# Reshaping a nanobody against holo-[acyl-carrier-protein] synthase

The target is holo-[acyl-carrier-protein] synthase from Mycobacteriales, an enzyme that attaches the phosphopantetheine arm to acyl carrier protein. The site combines a helical surface of aromatic and charged side chains with a neighbouring proline-rich loop. The binder is a 112-residue nanobody.

Target sequence: MNRVGIDIAEVARVEESLALFGPRFTTRVFTSREIDDCAGDARRLTARWAAKEAAVKALRLGPDVPTPPREAEVVGTPHGPELRLHGGLAAHARRQGWIRAELSLTHTDASAAAVVLAELAEPDPGR

Starting nanobody: EVQLVESGGGLVQAGGSLRLSCVASGINIKYDTLAWYRQPPGNERDWVATIKGGTLYYADSVKGRFTVSRDNAKNTLYLQMNSLEPEDTATYYCWDHFMDIWGQGTLVTVSS

The predicted pose of the binder on its target:
Amino acid sequence: MNRVGIDIAEVARVEESLALFGPRFTTRVFTSREIDDCAGDARRLTARWAAKEAAVKALRLGPDVPTPPREAEVVGTPHGPELRLHGGLAAHARRQGWIRAELSLTHTDASAAAVVLAELAEPDPGR
Amino acid sequence: EVQLVESGGGLVQAGGSLRLSCVASGINIKYDTLAWYRQPPGNERDWVATIKGGTLYYADSVKGRFTVSRDNAKNTLYLQMNSLEPEDTATYYCWDHFMDIWGQGTLVTVSS
Repeated sequence: MNRVGIDIAEVARVEESLALFGPRFTTRVFTSREIDDCAGDARRLTARWAAKEAAVKALRLGPDVPTPPREAEVVGTPHGPELRLHGGLAAHARRQGWIRAELSLTHTDASAAAVVLAELAEPDPGR
Repeated sequence: EVQLVESGGGLVQAGGSLRLSCVASGINIKYDTLAWYRQPPGNERDWVATIKGGTLYYADSVKGRFTVSRDNAKNTLYLQMNSLEPEDTATYYCWDHFMDIWGQGTLVTVSS
């Protein structure tokens, strides 16, 4: 069984927050690894934000559940960005039976988008 | 400085009404997912209401009595609480998803 989340985000919003608050904004929303991987590029940061939103959508959590952005981390690798879940979001994924999650990102000068595709274990019908 | 500041709490009789405000400073909340939570004395924090895009969500216990809204010009989230009951007694907190910040809370006490 698969679940999908998709999000599109505006670079200008991240640019505004960077201009007003700098590290006070980025350290609250992004991990140090995400900040380093983006090297100050607002378009790349916006793609990470979109990925966090896409991951939350794929988790299908109700409106009652807080979703701290740092718990959905995007890690750069030689083979592209990968999604890592932590804390409460990781616990939700485990309870749902998430086996793996795939991530794809893209951006323009104005917008960024992310898609998360999660594969879930099938429930055991004989139990 | 990025802050959310709740206000409007106080002592009110059962059946009464209060309007809580959550004023944001240092951020623009126009497009954010925003929520109200409450913590009754000696209990865990409970979800009350969320505004996400154009959609409003409410806990079953407050549906029909509470209304969440947002005034973008004042950068303020509101919670209108009507037909208050003693079980609504709690410290009320607002939360901004985008910045992952909480206010310090405002106490609401509903007397019988």

Residues are numbered sequentially along each chain, without an antibody numbering scheme. All structures and binding effects here are computed, so experiments might show otherwise. Each trial makes replacements in the baseline, the best design up to that point, and is compared with it.

## Trial 1: p.Phe98Lys

The p.Phe98Lys variant is predicted to leave the nanobody less able to bind the target. In the baseline, this CDR3 phenylalanine rests against target Arg13, Phe25 and Trp49. Lysine trades the flat ring for a flexible, charged chain, and the variant has no reliable placement. Losing the ring's contacts may be the cost in this setting.

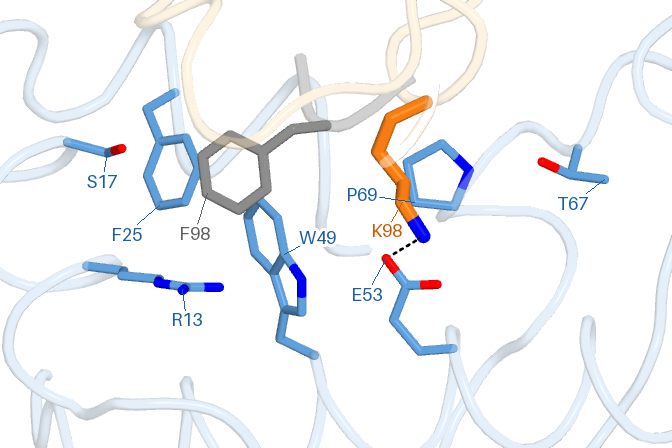
The p.Phe98Lys replacement near target Arg13, Phe25 and Trp49, with the old side chain gray, the new one orange and target residues blue. Only one of the repeated predictions is pictured each time, with dashes for its possible hydrogen bonds; the discussion ignores those that don't recur across predictions.

## Trial 2: p.Asn28Arg and p.Asp32Ala

The predicted effect of p.Asn28Arg with p.Asp32Ala on binding is negative. Both positions lie in CDR1, where Asn28 grazes target Glu16 and Asp32 forms a salt bridge with target Arg13. Alanine cannot keep that bridge, while arginine brings bulk and positive charge nearby. The variant's pose is uncertain, and either replacement could be responsible.

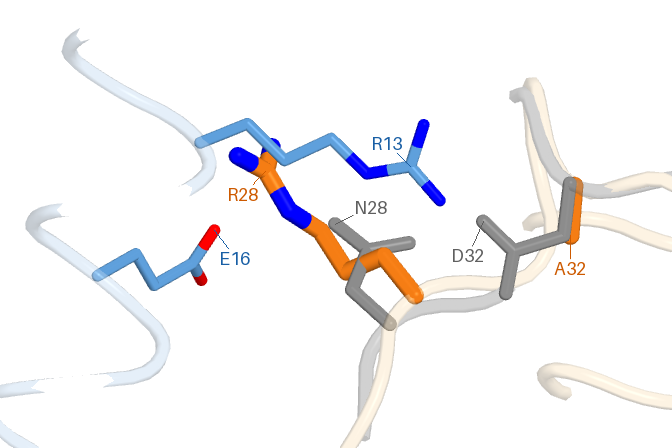
The p.Asn28Arg and p.Asp32Ala variant laid onto the baseline pose, beside target Arg13 and Glu16.

## Trial 3: p.Phe98Glu

Predicted binding with p.Phe98Glu worsens. A carboxylate might in principle pair with target Arg13, but no dependable pose emerges to support that. Glutamate is probably a poor substitute for the ring against target Phe25 and Trp49, and it brings negative charge near target Glu53.

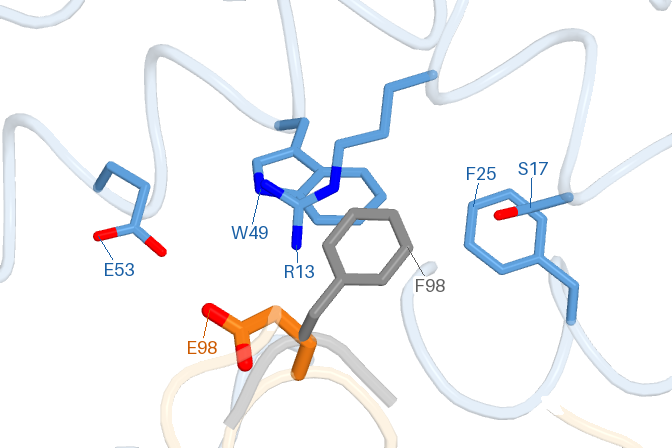
The p.Phe98Glu replacement with target Arg13, Phe25, Trp49 and Glu53.

## Trial 4: p.Phe98Leu

For the p.Phe98Leu variant, modelled binding is weaker than that of the baseline. Leucine stays hydrophobic but lacks the broad face that phenylalanine presents to target Arg13, Phe25 and Trp49. The complex is poorly defined, suggesting that hydrophobicity alone does not suffice here.

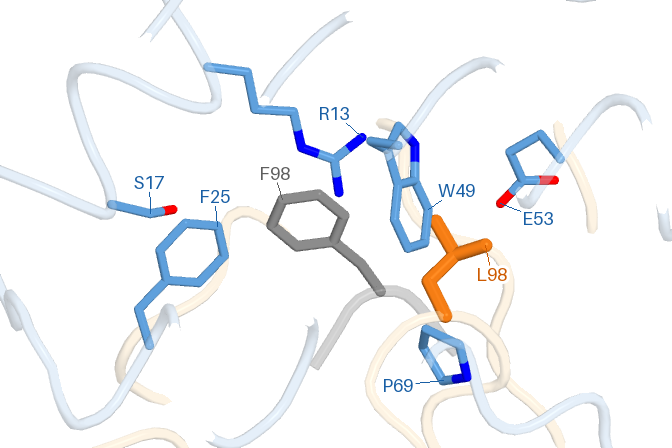
The p.Phe98Leu variant superimposed on the baseline pose, near target Arg13, Phe25 and Trp49.

## Trial 5: p.Ile27Tyr

Incorporating p.Ile27Tyr is expected to leave affinity about the same. This CDR1 position leans on target Phe21, whether it holds isoleucine or tyrosine. The contact evidently accommodates a ring, though the hydroxyl finds no hydrogen-bond partner on the target. The baseline keeps Ile27.

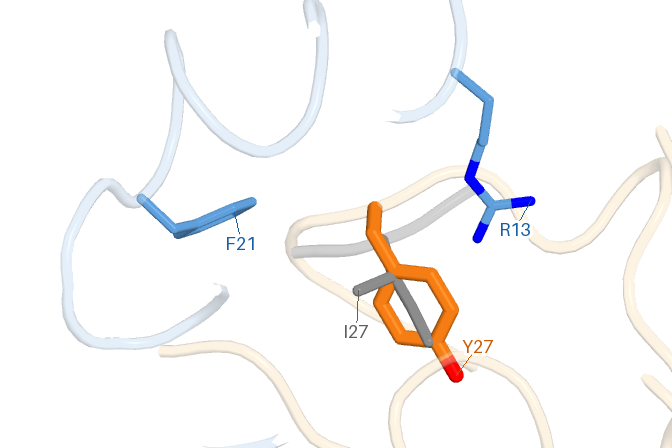
The p.Ile27Tyr replacement beside target Phe21 and Arg13.

## Trial 6: p.Tyr57Leu

With p.Tyr57Leu, the nanobody is predicted to be less able to bind. Tyr57, in CDR2, lies against Pro63 in the target's loop, and the leucine variant cannot be placed with confidence. Aromatic faces pair well with proline rings, and a smaller aliphatic side chain may not reproduce that fit.

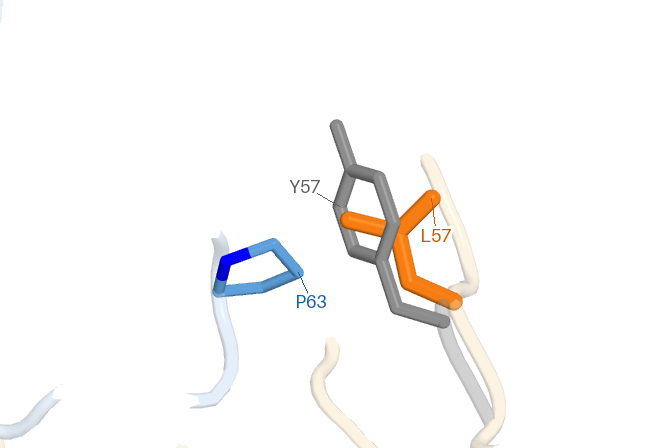
The p.Tyr57Leu replacement next to target Pro63.

## Trial 7: p.Phe98Ile

The computed effect of p.Phe98Ile on binding is negative. The ring's contacts with target Arg13, Phe25 and Trp49 give way to an unresolved binding mode. As with leucine, a branched aliphatic side chain seems unable to stand in for phenylalanine in this baseline.

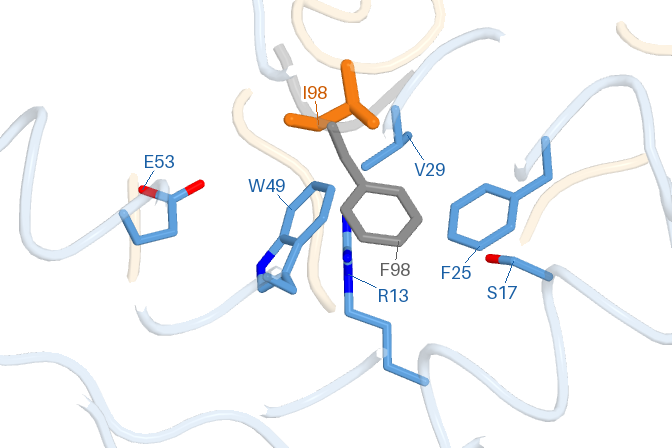
The p.Phe98Ile replacement among target Arg13, Phe25, Val29 and Trp49.

## Trial 8: p.Phe98Leu and p.Asp100Lys

Modelled binding with p.Phe98Leu and p.Asp100Lys worsens, and the pose is unreliable. In the baseline, CDR3 Asp100 touches target Pro68 and Pro69, and its backbone hydrogen-bonds to target Arg28. Lysine beside that arginine could be unfavorable, but Leu98 already fares poorly alone, so the charge reversal cannot be judged separately.

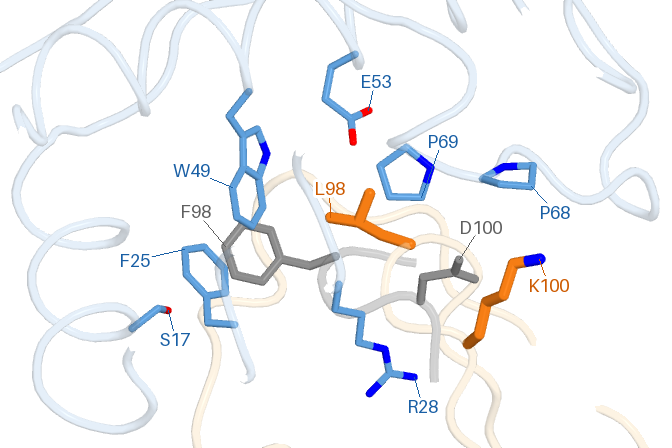
The p.Phe98Leu and p.Asp100Lys replacements with target Phe25, Arg28, Trp49, Pro68 and Pro69.

## Trial 9: p.Thr50Leu

The p.Thr50Leu variant has weaker predicted binding than the baseline. Thr50, in CDR2, hydrogen-bonds to the backbone of target Pro63. Leucine has no hydroxyl and needs more room, either of which could explain why the variant finds no well-defined position on the target.

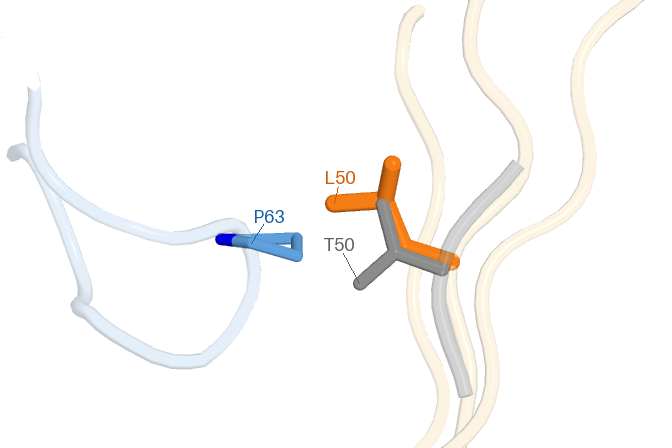
The p.Thr50Leu replacement beside target Pro63.

## Trial 10: p.His97Gln

Introducing p.His97Gln should, by the prediction, leave affinity roughly unchanged. His97, in CDR3, contacts target Trp49 and Thr67, and hydrogen-bonds to Glu53 and to both the side chain and backbone of Thr67. Glutamine retains only the bond to Glu53, which hints that this is the interaction that matters most. The baseline keeps His97.

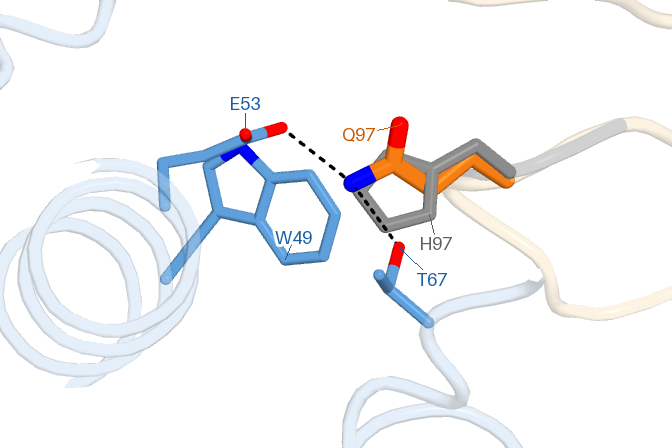
The p.His97Gln replacement with target Trp49, Glu53 and Thr67.

## Trial 11: p.Tyr31Ile and p.Tyr57Thr

Together, p.Tyr31Ile and p.Tyr57Thr are predicted to leave the nanobody less able to bind. CDR1 Tyr31 only brushes target Arg13, whereas Tyr57 sits against target Pro63. With both rings gone, no trustworthy pose remains. That fits the earlier result at position 57, although the replacement at 31 may contribute too.

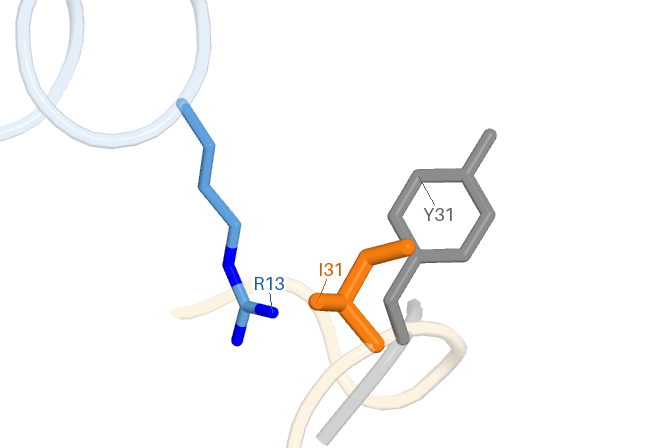
The p.Tyr31Ile replacement near target Arg13, with the variant laid onto the baseline pose.

## Trial 12: p.Ile27Phe

The predicted effect of p.Ile27Phe on binding is positive. Phenylalanine keeps the contact with target Phe21, and the neighbouring binder residue Asn28 gains a hydrogen bond to target Glu16. Since tyrosine is neutral here, a ring without a hydroxyl may seat CDR1 better, though the contacts do not show why. Phe27 enters the baseline.

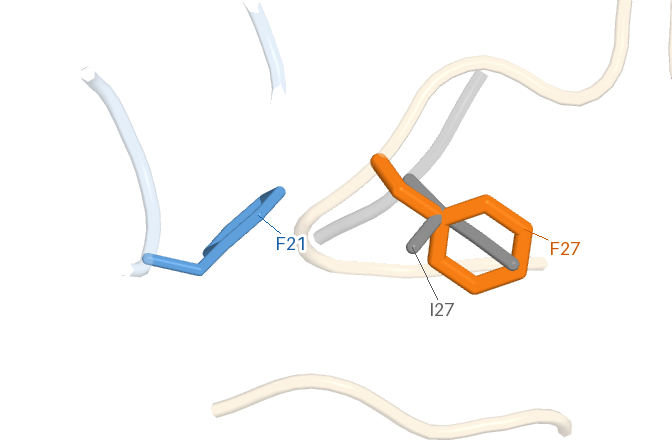
The p.Ile27Phe replacement beside target Phe21.

## Trial 13: p.Gly26Leu and p.Phe98Tyr

Computed binding with p.Gly26Leu and p.Phe98Tyr worsens. Gly26, in CDR1, makes only glancing contact with target Phe21, and leucine adds bulk while restricting the backbone. Tyrosine adds a hydroxyl to the ring facing target Arg13, Phe25 and Trp49. The resulting pose is too uncertain to separate these effects.

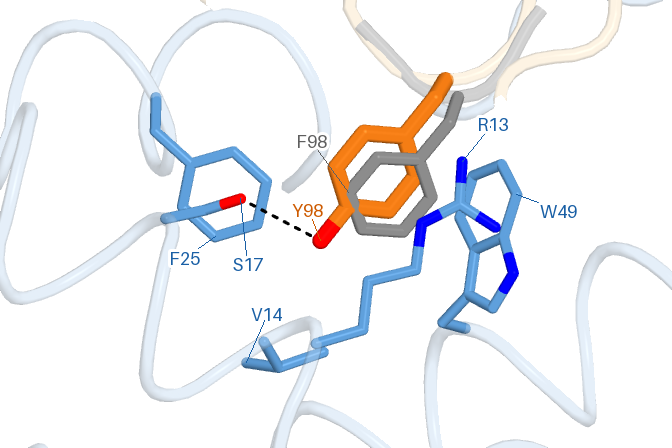
The p.Phe98Tyr replacement near target Arg13, Ser17, Phe25 and Trp49.

## Trial 14: p.Phe98Val

For p.Phe98Val, predicted binding is on par with that of the baseline. Valine keeps the contact with target Trp49 but gives up Arg13 and Phe25. Binder Val2 moves from target Phe21 to Arg24, and binder Met99 gains contact with target Arg28. The binder's Asn28 hydrogen bond to Glu16 and Asp32 salt bridge to Arg13 both disappear.

This shift seems to compensate for the missing ring. The baseline now carries Phe27, so valine is not directly comparable with the earlier leucine and isoleucine. Phe98 stays in the baseline.

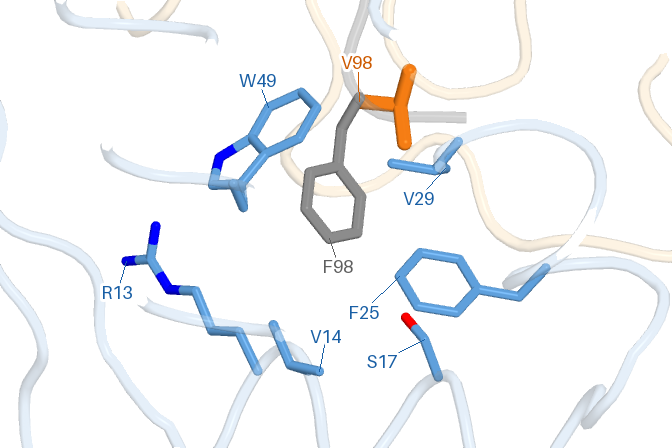
The p.Phe98Val replacement with target Arg13, Phe25 and Trp49.

## Trial 15: p.Gly26Asn and p.Phe98Lys

Incorporating p.Gly26Asn and p.Phe98Lys is predicted to boost affinity greatly. Where glycine only skims target Phe21, Asn26 lies against target Arg24 and hydrogen-bonds to it. Lys98 leaves target Arg13 but keeps contact with Phe25 and Trp49, plausibly through its long hydrocarbon stem.

Binder His97 also gains contact with target Pro69, and Met99 with target Arg28. As in the valine variant, the Val2 contact with Phe21, the Asn28 bond to Glu16 and the Asp32 bridge to Arg13 are lost.

Lys98 alone is unfavorable in the starting design, so its effect appears to depend on context. Asn26, Phe27 or both may support the shifted arrangement, and neither new replacement can take sole credit. Both join the baseline.

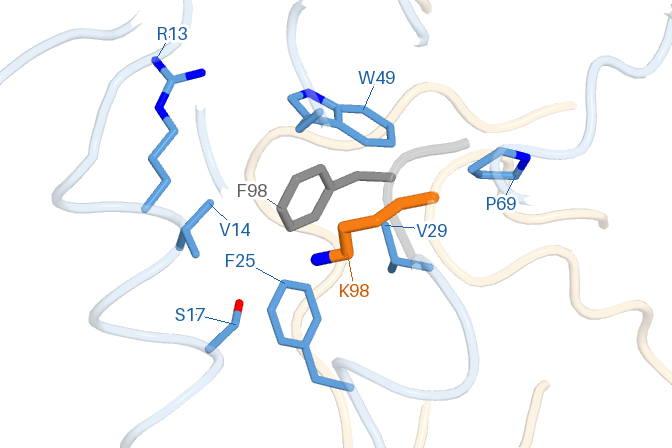
The p.Phe98Lys replacement in the double variant, with target Arg13, Phe25, Trp49 and Pro69.

## Trial 16: p.Asn26Thr and p.Phe27Trp

The variant with p.Asn26Thr and p.Phe27Trp is predicted to be far less able to bind, and it has no credible pose. Threonine is shorter than asparagine and may miss the hydrogen bond to target Arg24. Phe27 by now only grazes target Phe21, and the larger tryptophan could disturb CDR1. Either explanation remains possible.

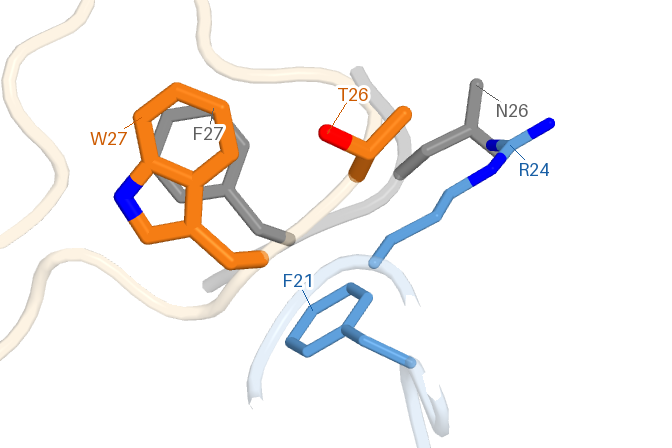
The p.Asn26Thr and p.Phe27Trp replacements near target Phe21 and Arg24.

## Trial 17: p.His97Arg

The modelled effect of p.His97Arg on binding is positive. Arginine turns the hydrogen bond with target Glu53 into a salt bridge and preserves the contact and hydrogen bonds with target Thr67. Histidine's contacts with target Trp49 and Pro69 are lost, but the charge pairing seems to outweigh them. This agrees with the glutamine variant in pointing to Glu53 as the key partner. Arg97 is carried forward.

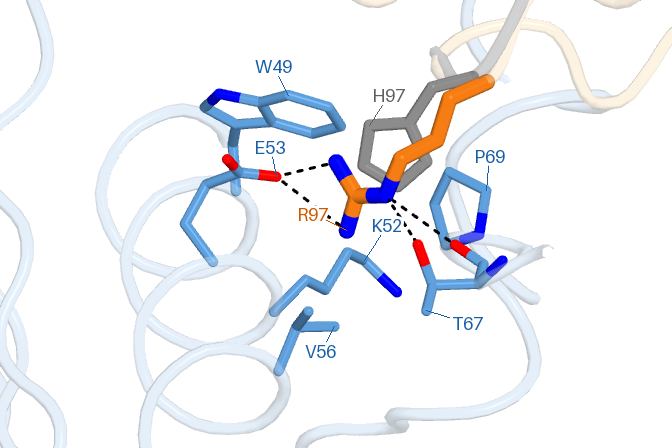
The p.His97Arg replacement with target Trp49, Glu53, Thr67 and Pro69.

## Trial 18: p.Arg97Gln and p.Lys98Tyr

Predicted binding with p.Arg97Gln and p.Lys98Tyr worsens sharply, and the placement becomes uncertain. Glutamine cannot form the salt bridge with target Glu53, and tyrosine puts a rigid ring where lysine meets target Trp49. Gln97 is tolerated in the starting design and Tyr98 is never tried alone, so the loss cannot be assigned to either.

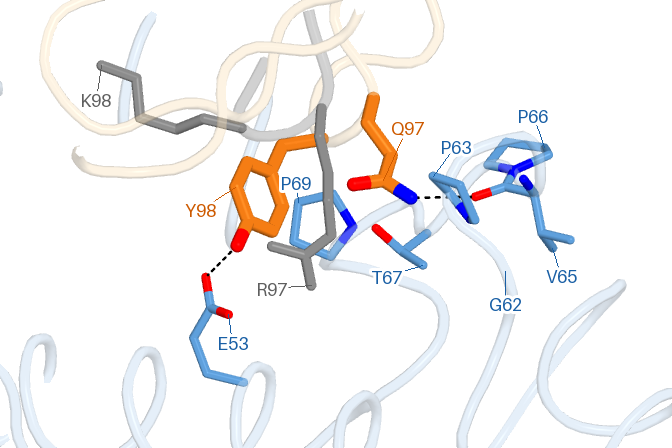
The p.Arg97Gln and p.Lys98Tyr replacements with target Glu53, Thr67 and Pro69.

## What the target wants from a binder

The best design is the one from trial 17, carrying p.Gly26Asn, p.Ile27Phe, p.His97Arg and p.Phe98Lys. Its interface is modelled with confidence, and its predicted binding is far better than that of the starting nanobody.

Final nanobody: EVQLVESGGGLVQAGGSLRLSCVASNFNIKYDTLAWYRQPPGNERDWVATIKGGTLYYADSVKGRFTVSRDNAKNTLYLQMNSLEPEDTATYYCWDRKMDIWGQGTLVTVSS

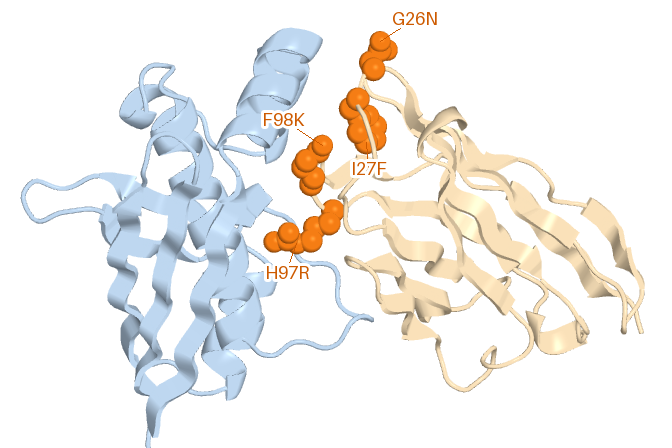
The final complex, with the target pale blue, the binder pale orange and side chains that differ from the start as orange spheres.

In CDR3, the predictions favor a long, positive hydrogen-bond donor at 97, where arginine pairs with target Glu53 and holds Thr67. Lys98 meets target Trp49, and Met99 lies against target Phe25 and Arg28. The backbones of Met99 and Asp100 hydrogen-bond to that arginine.

Along the target's loop, the predictions favor a ring at binder position 57 and a small hydroxyl side chain at 50, both facing Pro63. Binder Tyr37, Trp47 and Trp95 also cover this loop, though no trial varies them.

In CDR1, the favored combination is Asn26 with Phe27. Neither is a notable contact in the final model, where binder Asn28 meets target Phe21 and Tyr31 meets target Arg13, so their role may be to shape the loop.

The predictions argue against leucine at 50 or 57, against glutamate, leucine or isoleucine at 98 in the starting design, and against the pairs Thr26 with Trp27 and Gln97 with Tyr98. They favor choosing position 98 together with CDR1, since lysine there is unfavorable in the starting design yet belongs to the best design alongside Asn26 and Phe27.